Reading nanobody mutations against a fungal Trm112p-domain-containing protein

The target is a Trm112p-domain-containing protein from Fungi: MRLLTHNLLQCHVKKCTTNNFPLNFAKVMTVEDREVEFHPQFIERMIPRLDFDALKAAMNQLNIMEEIPFDLNKEIESYTEDELKLLHGILMQKEIIDGEMVCKNCGHVYPIKDGIPNMLLEEDEVK

The starting nanobody, numbered sequentially like the target, is: DVQLVESGGGLVQAGGSLRLSCAASGFTFSDWAMYWGRQAPGKGREWVSGIYSDGDKTYYADSVKGRFTISRDNAKNTLYLQMNNLKPEDTALYYCARPKTPTSINFYWGQGTQVTVSS

Co-folded model of the target and the binder:
């Protein structure tokens, strides 16, 4: 699972309507680096959709990088290619292979196995 | 082999200035964004400043804005940090850094140079 995917995931247990984003990483066992082709226009299009507080929280939980070494709350035109490349590395090139995510509100556990988050719910959990 | 060697650290009184240098070798220096980080005793490593491969764009941590100036001399393969109005909280081991690849969040780090600011 990529950090871009994590930034788009929310707890979807029915009646879990507050403090349900982002999901917290717990028991992360395996994280890998994988090379992914850099497309600057894709990163530029994703920036307005990102929650950077959630991204920073995820990075801290995974011990990837303590800080991002540039300002994130700025116009898309202000991003340099070096900044877009670093964001690409964070969002696309870290793979969470095995671990768990936990909702802060309801405590539901979303396991990650072989890089795939299990977002499936039991029938009674969707009601 | 990528080598980064910092120098210019020392003991200085509060309000003083130092200039740090980082001699780079083993790669095409002008193609890379370069960074300064620091680590105070008993604390984690933090970013201080960055200068991008285009040379005109820079980043500074809020704690050093207006006091520190990053620069580079691509002809000499050297990164600089001019530190003015030094404070005791600037006391740290200072490192230069380069990303391992253009899109990596893993870095090559130098061995560091000690800066100690006395009251």
């Amino acid at each position: 699972m990529r950090l871009l995917t994590h930034n788009l995931l929310q707890c979807h247990v029915k009646k879990c309507t507050t403090n349900n984003f982002p999901l917290n990483f717990a028991k992360v066992m395996t994280v890998e680096d994988r090379e992914v082709e850099f497309h600057p226009q894709f990163i530029e299009r994703m920036i307005p959709r990102l929650d950077f507080d959630a991204l920073k929280a995820a990075m801290n939980q995974l011990n990837i990088m303590e800080e991002i070494p540039f300002d994130l709350n700025k116009e898309i035109e202000s991003y340099t290619e070096d900044e877009l490349k670093l964001l690409h590395g964070i969002l696309m090139q870290k793979e969470i292979i095995d671990g768990e995510m936990v909702c802060k509100n309801c405590g539901h556990v979303y396991p990650i196995k072989d890089g795939i988050p299990n977002m499936l719910l039991e029938e009674d959990e969707v009601k | 082999d990528v080598q980064l060697v910092e120098s210019g650290g020392g003991l200085v009184q509060a309000g003083g200035s130092l200039r740090l240098s980082c001699a780079a070798s083993g790669f095409t220096f002008s193609d890379w964004a370069m960074y300064w980080g620091r680590q105070a005793p008993g604390k984690g490593r933090e970013w201080v400043s960055g200068i991008y491969s285009d040379g005109d764009k820079t980043y500074y941590a809020d704690s050093v804005k207006g006091r520190f100036t990053i620069s580079r001399d691509n002809a000499k393969n050297t990164l600089y940090l001019q530190m003015n109005n030094l404070k005791p909280e600037d006391t740290a081991l200072y490192y230069c850094a380069r990303p391992k690849t253009p899109t990596s969040i893993n870095f090559y780090w130098g061995q560091g140079t000690q800066v100690t600011v006395s009251s």

Every structure and binding outcome here is computed, and none is measured.

Problem. What happens to predicted binding when the starting nanobody takes W32S in CDR1, K57S in CDR2 and F107A in CDR3?

Solution. It likely falls sharply, so the start remains the incumbent, the best design so far. Originally, binder Lys57 rests against target Thr80, binder Phe107 grazes target Met65 and Leu86, and binder Trp32 has no lasting contact. The candidate cannot be placed reliably on the target. The lost aromatic rings may support the nanobody's own loops, but no single mutation can be blamed from this comparison.

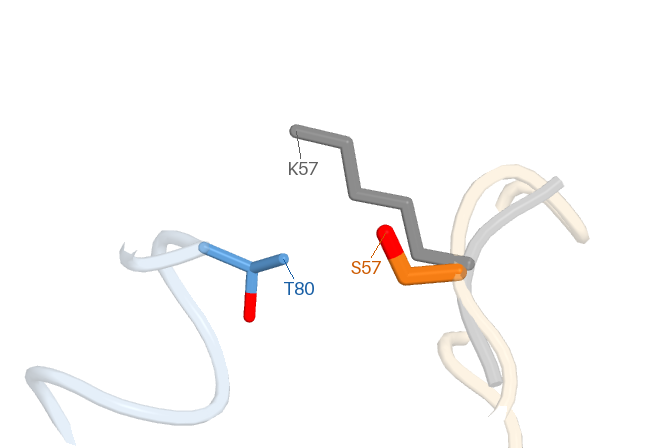
K57S is overlaid on the earlier pose near target Thr80, with the old side chain gray, the new one orange and the target blue. Dashes in these pictures mark polar contacts in a single prediction; only those that persist from model to model count as bonds in the text.

Problem. What is the expected affinity change for I105L, in CDR3?

Solution. An increase, and this candidate becomes the incumbent. Binder Ile105 lies against target Ile64, Met65, Leu86, Gly89, Ile90 and Lys94, whereas Leu105 keeps only Ile90. Binder Tyr59 gains contact with target Asp71, but binder Pro102 eases off target Lys85, and binder Thr103 loses both its contact with target Phe38 and its backbone hydrogen bond to target Gln93. These changes do not explain the gain. Leucine, which branches farther from the backbone, may simply fit this largely hydrophobic patch with less strain.

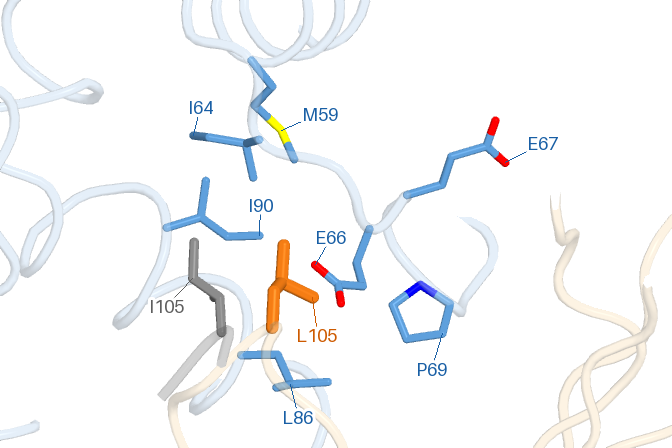
I105L is shown among target residues including Ile64, Leu86 and Ile90.

Problem. In which direction does predicted affinity move with S53H and Y59I in CDR2, plus L105M in CDR3?

Solution. Steeply downward, and the incumbent stays. Binder Ser53 hydrogen-bonds to target Asp82 through both backbone and side chain, binder Tyr59 covers the target loop at Pro69, Phe70 and Asp71, and binder Leu105 meets target Ile90. The candidate has no dependable bound model. Histidine may crowd the aspartate, isoleucine lacks a flat ring and methionine is more flexible, but their effects cannot be separated.

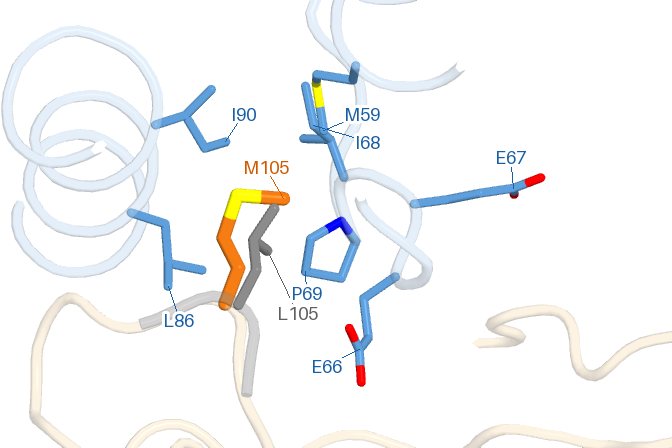
L105M is overlaid on the earlier pose near target Ile68, Leu86 and Ile90.

Problem. Should a candidate with P99Y, T103S and L105P, all in CDR3, be expected to bind worse than the incumbent?

Solution. Yes, it is predicted to bind far worse, and it is dropped. In the incumbent, binder Thr103 touches target Lys85 and hydrogen-bonds to Gln93, binder Leu105 meets target Ile90, and binder Pro99 has no regular partner. No convincing complex emerges after the mutations. Since proline restricts the backbone, removing one and adding another could reshape CDR3, though serine may also contribute.

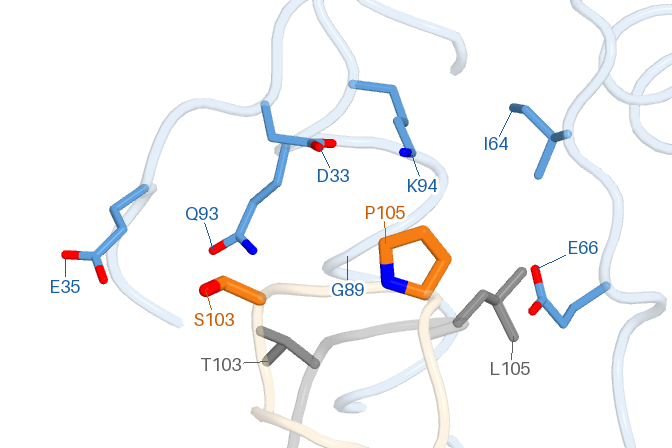
L105P and T103S are overlaid on the earlier pose near target Gly89, Gln93 and Lys94.

Problem. Is weaker binding expected from K57S alone?

Solution. No, better binding is predicted, and K57S joins I105L in the incumbent. Binder Lys57 leans on Thr80 in a target loop, while Ser57 only brushes it. A lighter contact does not itself explain the gain, but serine may avoid the cost of confining a long, charged side chain. The first candidate's decline now points toward its other mutations.

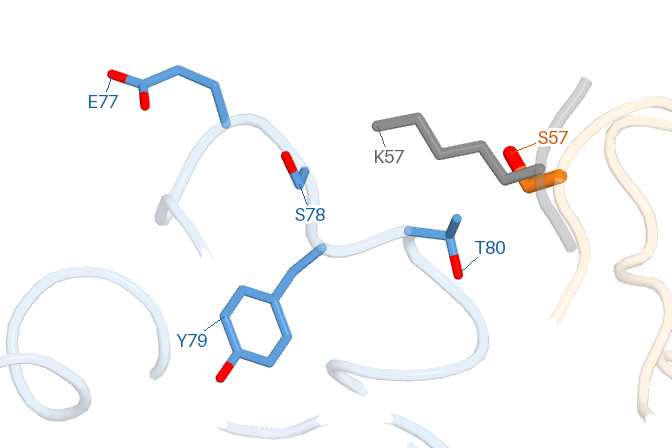
K57S is shown beside target Glu77, Ser78, Tyr79 and Thr80.

Problem. Put plainly, does Y52W in CDR2 help or harm predicted binding?

Solution. It harms it greatly, so tyrosine stays. Binder Tyr52 fits against target Thr80, Asp82 and Glu83, where a loop meets a helix, and hydrogen-bonds to Glu83. With tryptophan, the nanobody's placement becomes uncertain. The larger ring lacks the hydroxyl and probably cannot reproduce that fit.

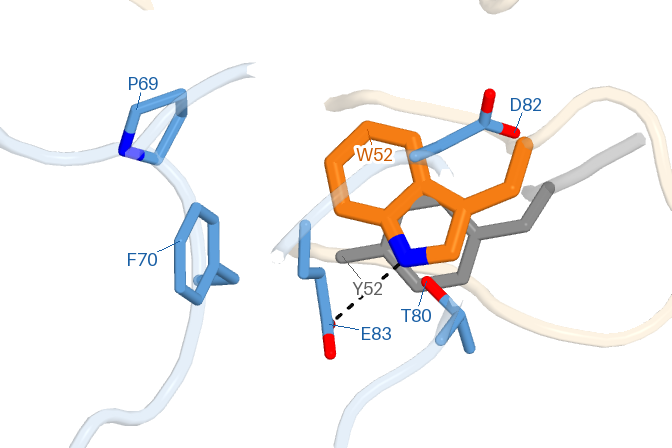
Y52W is shown with target Pro69, Phe70, Thr80, Asp82 and Glu83.

Problem. What happens to modelled binding with A33Y, in CDR1?

Solution. It likely drops a long way, and alanine is retained. The methyl group of binder Ala33 sits against target Asp82, while the tyrosine candidate yields no trustworthy arrangement. Where so short a side chain already reaches the target, a ring probably has too little room.

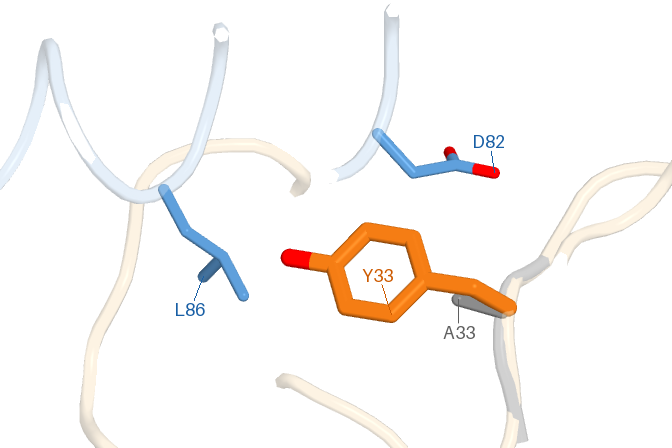
A33Y is overlaid on the earlier pose near target Asp82 and Leu86.

Problem. What affinity change is expected for S104I, in CDR3?

Solution. A large decrease, leaving the incumbent unchanged. Binder Ser104 only skims target Leu86, and the isoleucine's contacts cannot be read with confidence. A hydrophobic group beside leucine sounds attractive, but a bulky, branched side chain may crowd the target helix or distort CDR3. A light contact need not mean spare room.

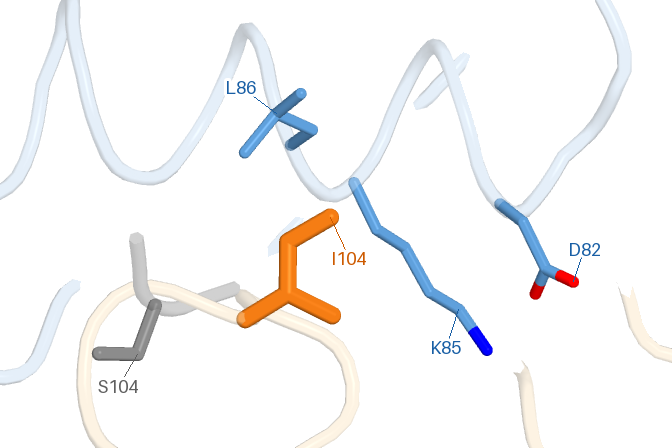
S104I is shown with target Asp82, Lys85 and Leu86.

Problem. Which way does modelled affinity move with Y52F and Y59K in CDR2, plus P102A in CDR3?

Solution. Far downward, and none is kept. Binder Tyr52 hydrogen-bonds to target Glu83, binder Tyr59 lies along target Pro69 to Asp71, and binder Pro102 lightly touches target Asp82, Lys85 and Leu86. The candidate finds no clear position. Phenylalanine removes the bonding hydroxyl, lysine removes a broad ring and alanine may loosen CDR3, so any of them could contribute.

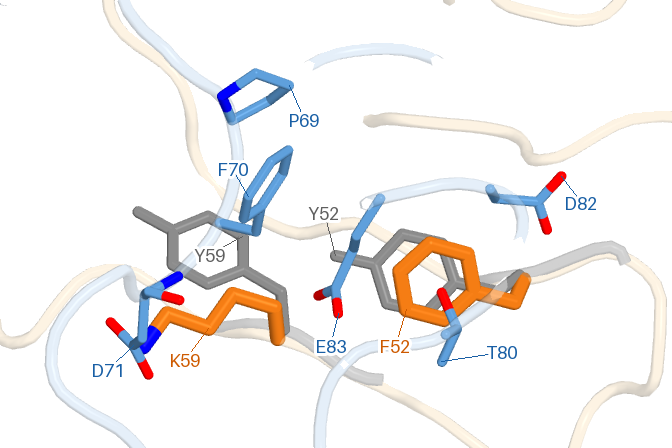
Y52F and Y59K are overlaid on the earlier pose near target Pro69, Asp71 and Glu83.

Problem. Should a candidate with Y35V in CDR1, plus D54R and Y59F in CDR2, be expected to bind worse than the incumbent?

Solution. Yes, much worse by prediction, so the incumbent holds. Binder Tyr35 and Tyr59 both press on target Pro69, and binder Asp54 is marginally in touch with target Thr80 and Asp82. The new contacts are unresolved. Aromatic rings pair well with proline, which may make valine a poor substitute, but the added arginine or the missing hydroxyl at binder position 59 could matter too.

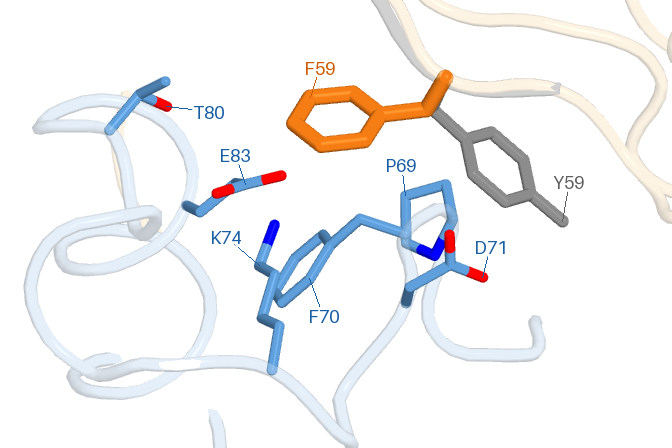
Y59F is overlaid on the earlier pose near target Pro69, Phe70 and Asp71.

Problem. Is the A33H candidate expected to bind less well than the incumbent?

Solution. Yes, far weaker binding is predicted, and the mutation is discarded. Binder Ala33 abuts target Asp82, and histidine, like tyrosine before it, gives no reliable complex. Histidine could in principle hydrogen-bond to aspartate, so the shared difficulty is probably size.

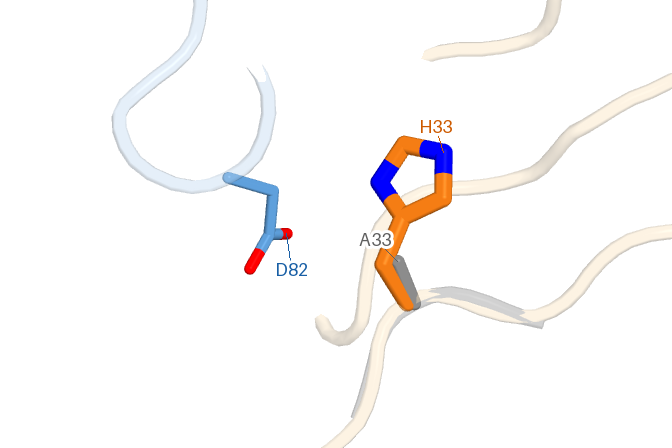
A33H is overlaid on the earlier pose beside target Asp82.

Problem. Does F107A alone, in CDR3, help or harm computed binding?

Solution. It harms it severely, and phenylalanine stays. Binder Phe107 rests on target Glu66 in the incumbent, whereas the alanine candidate has no well-defined placement. That modest contact hardly explains so large a loss, suggesting that the ring also braces CDR3. This mutation could account for the first candidate's decline, although W32S is never tested alone.

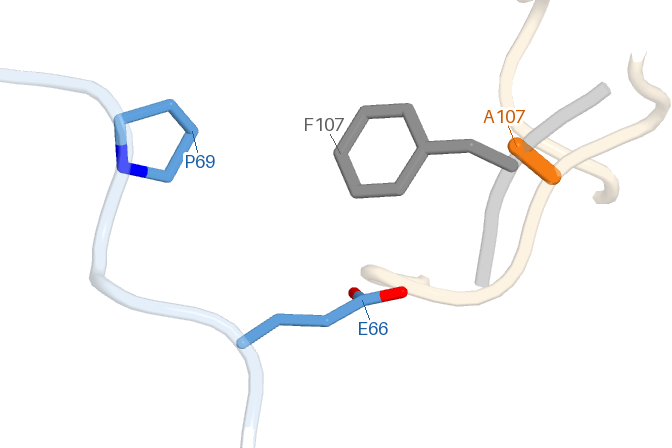
F107A is shown with target Glu66 and Pro69.

Problem. What happens to predicted binding with T103W, in CDR3?

Solution. It likely stays put, and the incumbent keeps threonine. Binder Thr103 contacts target Lys85 and His88 and hydrogen-bonds to Gln93. Trp103 touches all of these and target Phe38 but loses the hydrogen bond, while binder Leu105 gains contact with target Ile68. The site appears roomy, and extra packing may offset the lost bond.

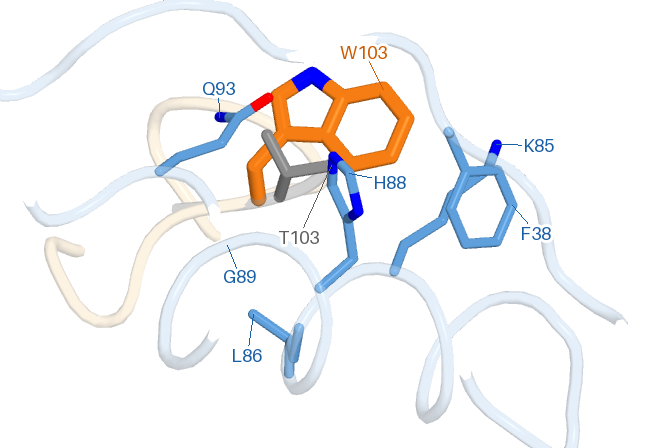
T103W is shown among target residues including Phe38, Lys85, His88 and Gln93.

Problem. What is the expected affinity change for Y52D, in CDR2?

Solution. A steep decrease, so tyrosine again remains. Binder Tyr52 nestles against target Thr80, Asp82 and Glu83, and no credible complex is modelled with aspartate. A negative charge probably repels these acidic neighbours. Because uncharged tryptophan also fares badly, tyrosine's shape and its hydrogen bond to target Glu83 likely matter as well.

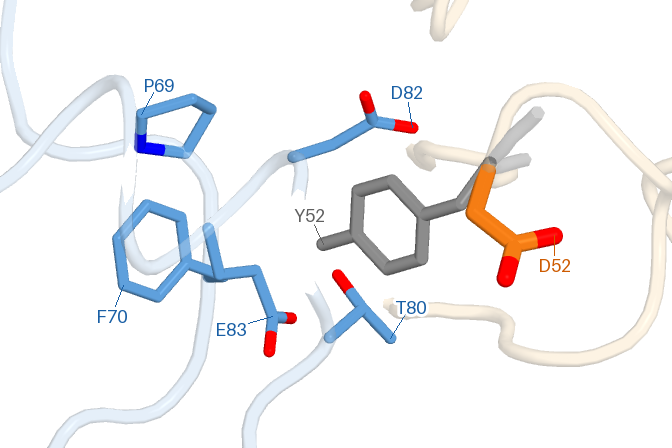
Y52D is shown with target Pro69, Phe70, Thr80, Asp82 and Glu83.

Problem. In which direction does predicted affinity move with S53T and D56G in CDR2, plus N106I in CDR3?

Solution. Upward, and all three enter the incumbent. Binder Thr53 preserves serine's hydrogen bonds to target Asp82 and adds packing against it. Neither Asp56 nor Gly56 of the binder engages the target consistently, and binder Ile106 grazes target Glu66 where Asn106 has no stable partner. Meanwhile, binder Leu105 gains target Ile68, binder Thr103 loses target His88, and binder Phe107 loses target Glu66. Threonine's extra methyl may help, as may shedding a negative charge near an acidic surface, but no mutation earns the credit alone.

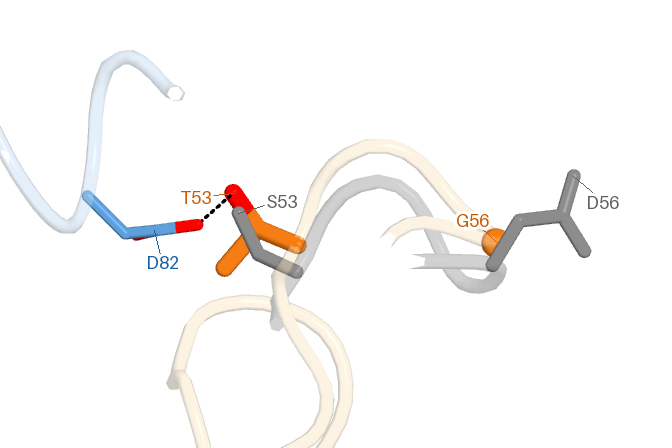
S53T and D56G are shown with target Asp82.

The best design overall carries S53T, D56G, K57S, I105L and N106I, has a confidently modelled interface and is predicted to bind far better than the start: DVQLVESGGGLVQAGGSLRLSCAASGFTFSDWAMYWGRQAPGKGREWVSGIYTDGGSTYYADSVKGRFTISRDNAKNTLYLQMNNLKPEDTALYYCARPKTPTSLIFYWGQGTQVTVSS

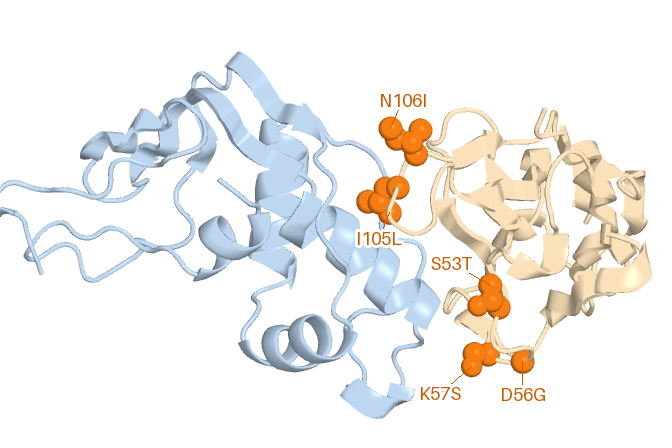
The whole final complex shows the target in pale blue and the binder in pale orange, with side chains that differ from the start as orange spheres.

Around target Asp82 and Glu83, the predictions favor a close, uncharged fit from the binder: a small Ala33, the ring and hydroxyl of Tyr52, and a compact hydrogen-bonding residue such as Thr53. Nearby, serine is preferred to lysine at binder position 57. Around target Pro69, they favor the binder's aromatic Tyr35, Trp47 and Tyr59. In the final model, framework Trp47 also hydrogen-bonds to the backbone of target Glu67, and framework Lys65 forms a salt bridge with target Asp71, though no mutation tests either.

In CDR3, the predictions favor Leu105 against target Glu66, Ile68 and Ile90, a small Ser104 and an aromatic Phe107, while binder position 103 accepts threonine or tryptophan. They argue against bulk at binder positions 33 and 104, against replacing Tyr52, and against stripping away a ring such as Phe107 merely because it makes little contact with the target.